Researcher: The target is the bacterial RNA-binding protein Hfq: MGKAINLQDMFLNQVRKEGIGVTIYLMNSVQLRGLVRGFDAFTVLLDTPGKPTQLVYKHAVASIVPSRPIGGGRGHDEHPEEHQTEE

The starting nanobody, numbered sequentially along its chain: QVQLQESGGGLVQPGGSLRLSCAASGSISSFDEVGWYRQAPGKQREQVATINSGGYTYYADSVKGRFTISRDNAKNTVYLQMNSLKPEDTAVYYCNALYRASPRSLGESWGQGTQVTVSS

Structure prediction before any mutation:
């Protein structure tokens, strides 16, 4: 019963912690782009470039797409040390 | 301060094709998202097609199956192939990029726009 709520929180917290930008697709076809600053059971705080922080109600959201994959990309980003990907 | 320059707009008949190009001053492989928006007179600017750093593509419903976004990282160029063009595709098309302005903020850049007119 509560597993769907946990998945939302895990996703939102991961993009917030990692600073991964998101596109939020609203039910009315509006798209919002920015960084997740926080969230609770009903809302998400979103920072959009050049705009004040927005409070987005989760019930208005159709989907959220991260700007970078959470599970890595093509393997070798070409900083051989610690700058971005190497496993 | 990423700079973007569009090209490839013009006048085309219904059913025709155009390919738009967007040349970027920075490495497009490092952008969080890059793509195309359009604005017809008296209307709000709308997202047409975007591609993010992971390769995920988005298309507006009105262009799915007709338009294809792609990128050439070596040339720092993003393309929009527009097929089966309709009069309602008439608009100024803008290139847009979201990039990391700092570890904690995104920046955004727009091109100047290129006119696409679909008319017989």
């Amino acid at each position: 019963m509560g597993k769907a709520i946990n998945l939302q929180d895990m996703f939102l917290n991961q993009v917030r912690k990692e600073g991964i930008g998101v596109t939020i697709y609203l039910m009315n076809s509006v798209q919002l782009r920015g960084l997740v600053r926080g969230f609770d059971a009903f809302t998400v705080l979103l920072d959009t470039p050049g705009k004040p922080t927005q409070l987005v109600y989760k019930h208005a959201v159709a989907s959220i797409v991260p700007s970078r994959p959470i599970g890595g990309g093509r393997g070798h980003d070409e900083h051989p040390e610690e700058h971005q990907t190497e496993e | 301060q990423v700079q973007l320059q569009e090209s490839g707009g013009g006048l085309v008949q219904p059913g025709g094709s155009l390919r738009l190009s967007c040349a970027a001053s920075g490495s497009i492989s490092s952008f969080d998202e890059v793509g195309w928006y359009r604005q017809a007179p008296g209307k709000q600017r709308e997202q047409v097609a975007t591609i993010n750093s992971g390769g995920y593509t988005y298309y507006a419903d009105s262009v799915k199956g007709r338009f294809t976004i792609s990128r050439d990282n070596a040339k720092n160029t993003v393309y929009l192939q527009m097929n089966s063009l309709k009069p309602e595709d008439t608009a100024v098309y803008y290139c847009n990029a979201l990039y990391r302005a700092s570890p904690r903020s995104l920046g955004e850049s727009w091109g100047q726009g290129t006119q696409v007119t679909v008319s017989s």

Modeller: All structures and binding effects here are computed predictions, not measurements.

Researcher: Would you keep the N96Y/L106R/G107S variant or drop it?

Modeller: Drop it; predicted binding suffers. All three replacements lie in the binder's CDR3 loop. Neither this variant nor the starting design can be placed reliably on Hfq, so contacts cannot explain the difference. The starting design remains the reference, our best so far.

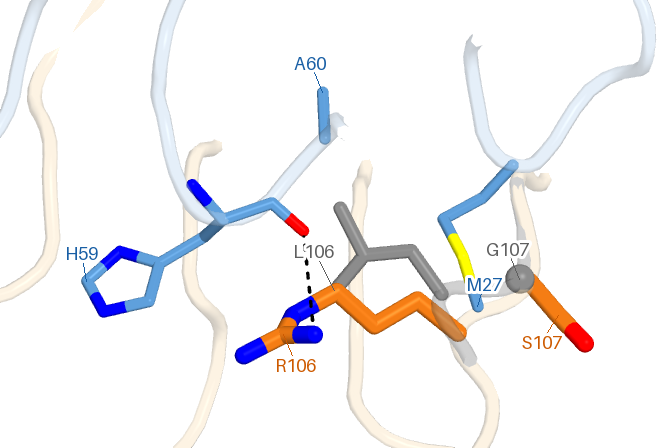
L106R/G107S near target M27, H59 and A60, with the old binder laid onto the new pose, old side chains gray, new ones orange and target residues blue. In every panel, a dashed line is a polar contact in that particular model; a bond that most other predictions lack is treated as absent in the text.

Researcher: Good or bad for binding: S53L/T57V/G107S?

Modeller: Good, by prediction, and a definite pose emerges. In CDR2, L53 rests against target R68 and forms a backbone-to-backbone hydrogen bond with target S67. Binder V57 makes no lasting contact, and S107 only grazes target P49. Leucine may suit the hydrocarbon stretch of the arginine better than serine does, but no replacement is tested alone. All three enter the reference.

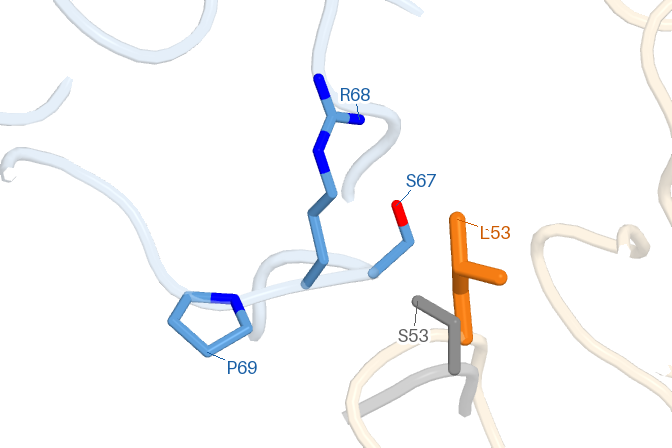
S53L with target S67, R68 and P69.

Researcher: Does E33L/L98I/L106S leave binding unchanged?

Modeller: No, predicted binding drops sharply, and the pose becomes uncertain. In the reference, CDR1's E33 forms a salt bridge with target R33. In CDR3, L98 lies against target R33 and P49, and L106 against target G34, L35 and P49. Removing the charge, moving the branch at 98 and shortening 106 could each contribute.

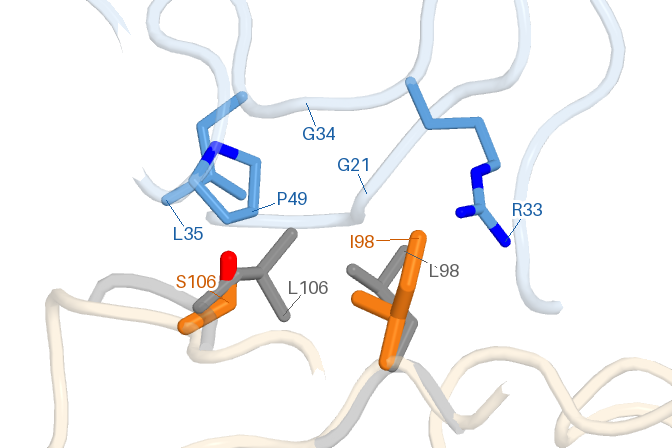
L98I/L106S laid onto the reference pose, with target G21, R33, G34, L35 and P49.

Researcher: Would you keep R100I/S107V or drop it?

Modeller: Drop it; modelled binding suffers badly, with no dependable placement. In the reference CDR3, R100 hydrogen-bonds to the backbone of target G19, despite sitting near the like charge of target R68, while S107 brushes target P49. Branched, nonpolar side chains may fit these spots poorly, though their effects cannot be separated.

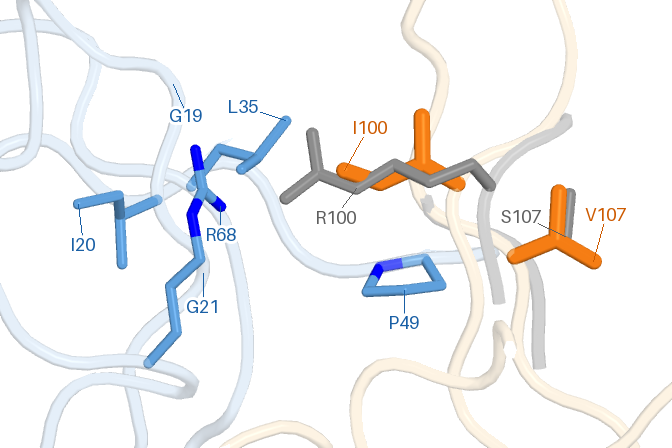
R100I/S107V laid onto the reference pose, with target G19, L35, P49 and R68.

Researcher: Good or bad for binding: L106Y/E108P?

Modeller: Very bad, as predicted binding goes, and no clear pose remains. Tyrosine puts a rigid ring where binder L106 meets target G34, L35 and P49. Proline removes binder E108's salt bridge to target R33 and restricts the CDR3 backbone. Crowding or a distorted loop could be responsible.

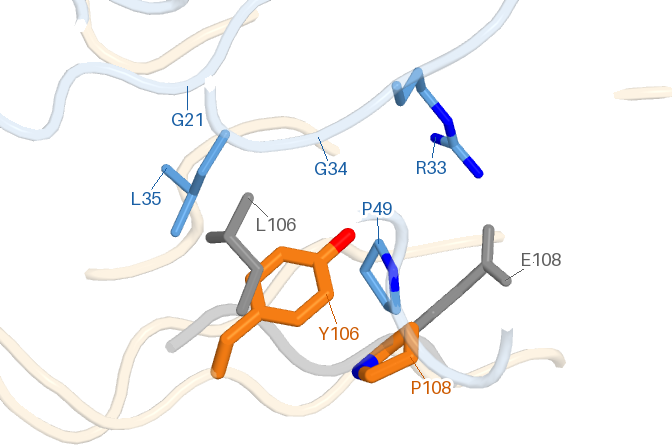
L106Y/E108P laid onto the reference pose, with target R33, G34, L35 and P49.

Researcher: Does N52Y leave binding unchanged?

Modeller: No, computed binding falls steeply. N52 in CDR2 hydrogen-bonds to the backbone of target P66 and nestles against target S67. With tyrosine, the binder has no settled position. I infer that a large ring cannot reproduce the small amide's close fit to the backbone.

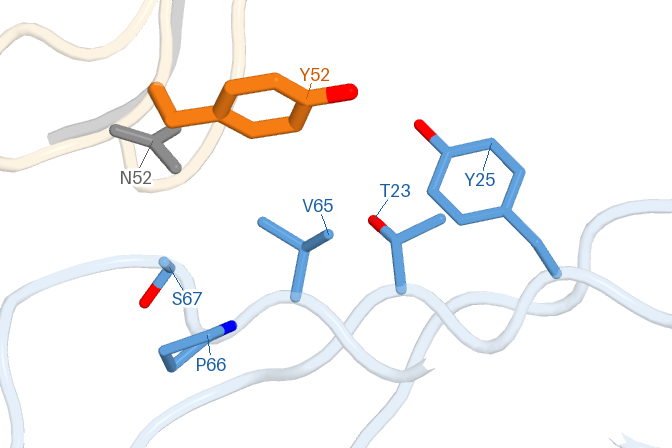
N52Y laid onto the reference pose, with target T23, Y25, V65, P66 and S67.

Researcher: Would you keep the L53T/G54L/E108M variant or drop it?

Modeller: Drop it; expected binding is far weaker and the pose unreliable. In the reference, binder L53 and G54 both hydrogen-bond backbone to backbone with target S67. Glycine allows conformations that leucine resists, so G54L may disturb that pairing. However, threonine also offers target R68 less nonpolar surface, and methionine cannot form E108's salt bridge to target R33.

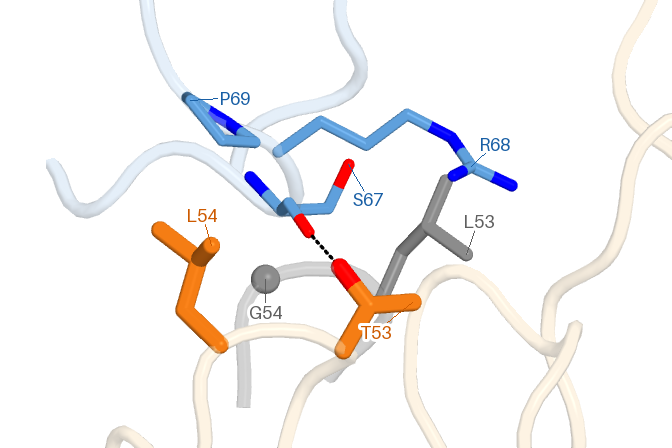
L53T/G54L with target S67, R68 and P69.

Researcher: Good or bad for binding: N52H?

Modeller: Bad, with a large predicted loss and no trustworthy pose. Histidine can form hydrogen bonds, yet it apparently cannot stand in for asparagine beside target P66 and S67. Together with N52Y, this suggests that the position needs compact geometry as well as polarity.

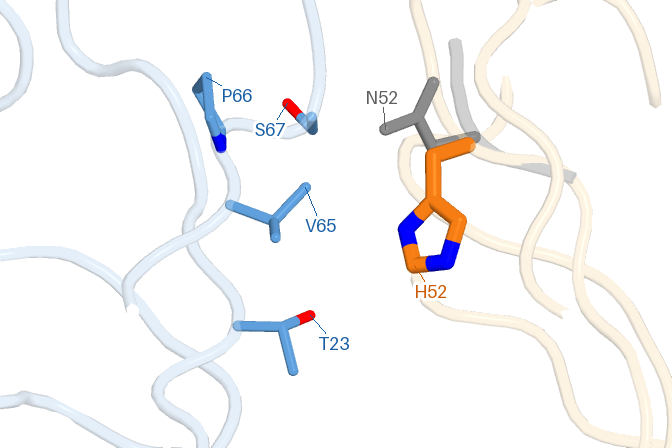
N52H laid onto the reference pose, with target T23, V65, P66 and S67.

Researcher: Does L98F leave binding unchanged?

Modeller: No, predicted binding goes up, and this becomes the reference. Binder F98 touches target R33 and P49, as leucine does, but its flat ring probably offers them a broader face. The gain comes although target R33 loses its hydrogen bond with binder N96 and its salt bridge with binder E108, so neither appears essential.

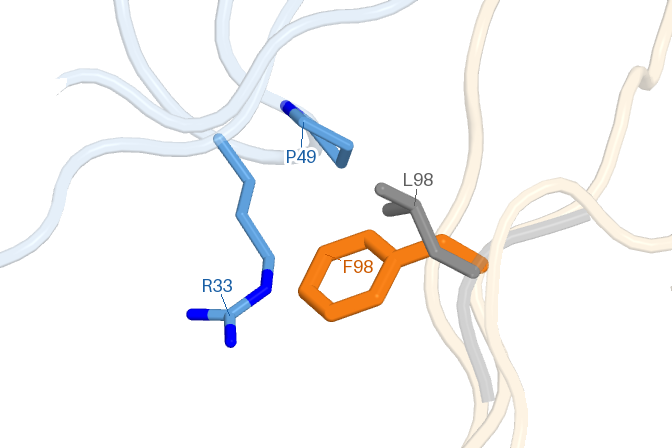
L98F with target R33 and P49.

Researcher: Would you keep L53I/G54E/R104P or drop it?

Modeller: Drop it; computed binding suffers heavily, leaving the placement unresolved. Both CDR2 replacements alter residues paired with the backbone of target S67. In the reference CDR3, R104 makes a backbone hydrogen bond to target R37, despite their like charges. Losing glycine or adding proline could reshape either loop, and isoleucine may fit target R68 differently.

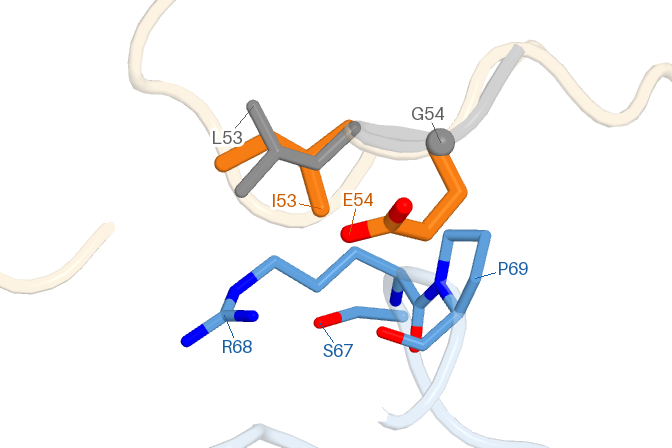
L53I/G54E laid onto the reference pose, with target S67, R68 and P69.

Researcher: Good or bad for binding: G54E/F98Y/R104K?

Modeller: Bad; modelled binding is much weaker, with no firm pose. Lysine retains the positive charge near target R37, tyrosine adds a hydroxyl to the ring against target R33 and P49, and glutamate replaces the glycine bonded to target S67. Repeated losses make replacing binder G54 suspect, but it never changes alone.

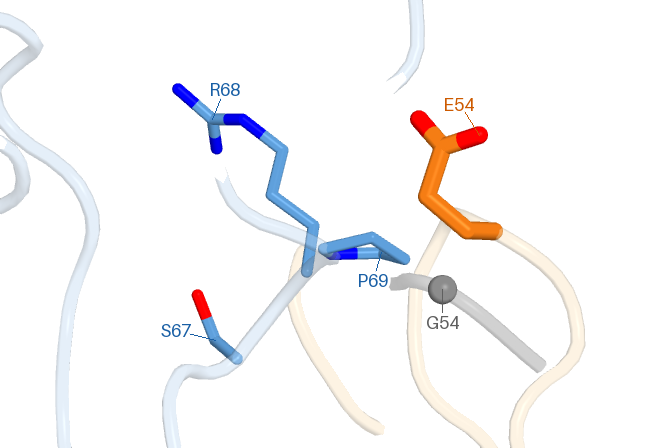
G54E with target S67, R68 and P69.

Researcher: Does R104E/L106R leave binding unchanged?

Modeller: No, predicted binding goes far down. Glutamate at binder 104 could in principle complement target R37, while arginine brings charge to where binder L106 covers target G34, L35 and P49. The variant has no credible pose, so the cause remains open.

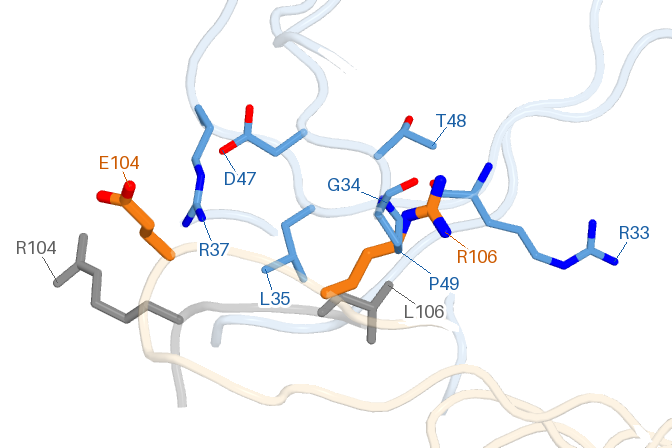
R104E/L106R laid onto the reference pose, with target G34, L35, R37, D47 and P49.

Researcher: Would you keep the N96Y/L106R variant or drop it?

Modeller: Keep it as the new reference; predicted binding improves greatly. Binder N96 has no steady partner, whereas Y96 lies against target R33. Binder R106 keeps leucine's contact with target L35, gives up G34 and P49, and hydrogen-bonds to the backbone of target G19, a bond that binder R100 loses.

The pose also shifts, adding hydrogen bonds from binder E33 to target T23, framework Y37 to target Q31, and framework Q47 to target Y25. Neither replacement can take sole credit. Both also appear in the first variant, so their benefit seems to depend on the CDR2 replacements, F98 or both.

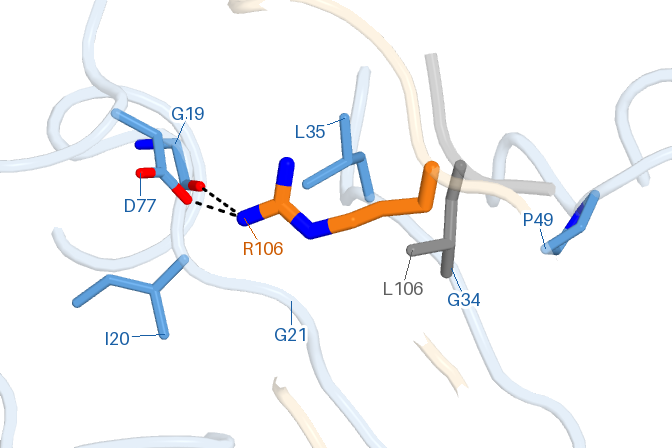
L106R with target G19, G34, L35, P49 and D77.

Researcher: Good or bad for binding: R104E alone?

Modeller: Neither; computed binding is about the same, and the reference keeps R104. The hydrogen bond to target R37 survives, presumably because it uses the binder's backbone. Charge reversal brings no evident benefit. The earlier R104E/L106R loss may therefore reflect R106 without Y96, though the backgrounds differ.

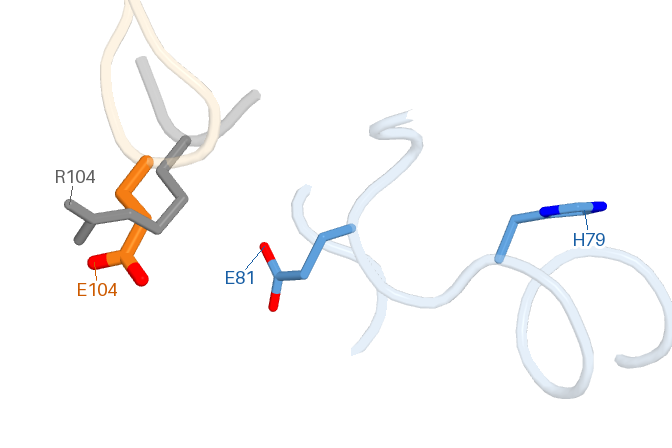
R104E with target H79 and E81.

Researcher: Does R106S leave binding unchanged?

Modeller: No, expected binding drops a long way, so R106 stays. Serine loses the hydrogen bond to target G19 and only skims target G34, L35, D47 and P49. Binder R100 takes over the contacts with target G19 and L35 without making up the loss. Position 106 seems to need a side chain long enough to cover this surface.

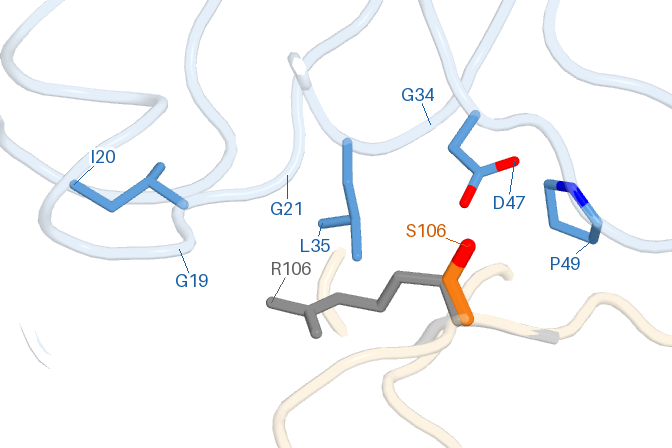
R106S with target G19, G34, L35, D47 and P49.

Researcher: Would you keep P103K or drop it?

Modeller: Either way; predicted binding hardly shifts, and the reference retains P103. This CDR3 proline touches target H79, while lysine finds no stable partner, suggesting that the contact contributes little.

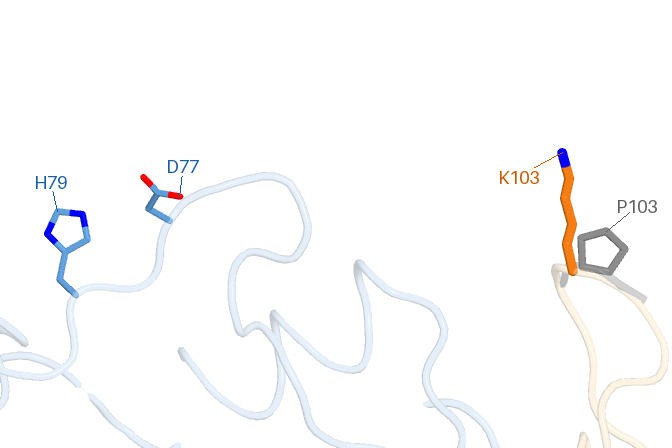
P103K with target D77 and H79.

Researcher: Which design is best overall?

Modeller: The one carrying S53L/T57V/N96Y/L98F/L106R/G107S, with a confidently modelled interface and far better predicted binding than the start: QVQLQESGGGLVQPGGSLRLSCAASGSISSFDEVGWYRQAPGKQREQVATINLGGYVYYADSVKGRFTISRDNAKNTVYLQMNSLKPEDTAVYYCYAFYRASPRSRSESWGQGTQVTVSS

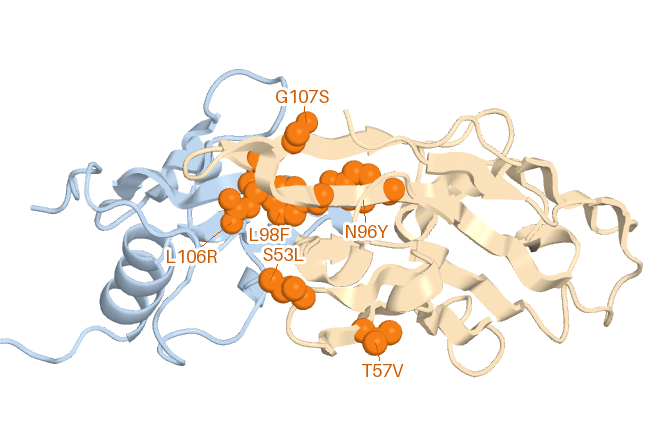
The final complex, with the target pale blue, the binder pale orange and side chains that differ from the start as orange spheres.

Researcher: What does this target want from a binder?

Modeller: The predictions favor surrounding target R33, on a strand, with an acid and aromatic rings: binder E33, Y37, Y96 and F98. With Y96 present, they favor a long hydrogen-bond donor, arginine, at binder 106, reaching target L35 and G19. Along target P66 to R68, they favor a compact amide at binder 52, and probably leucine at 53 and glycine at 54. Binder D32, Q47, Y56 and Y58 add contacts but, like Y37, are never varied.

Binder 103 tolerates lysine and 104 tolerates glutamate, without gain. The predictions argue against rings at 52 and serine at 106 and, less certainly because other replacements accompany them, against replacing binder E33 or G54, or adding proline at 104 or 108.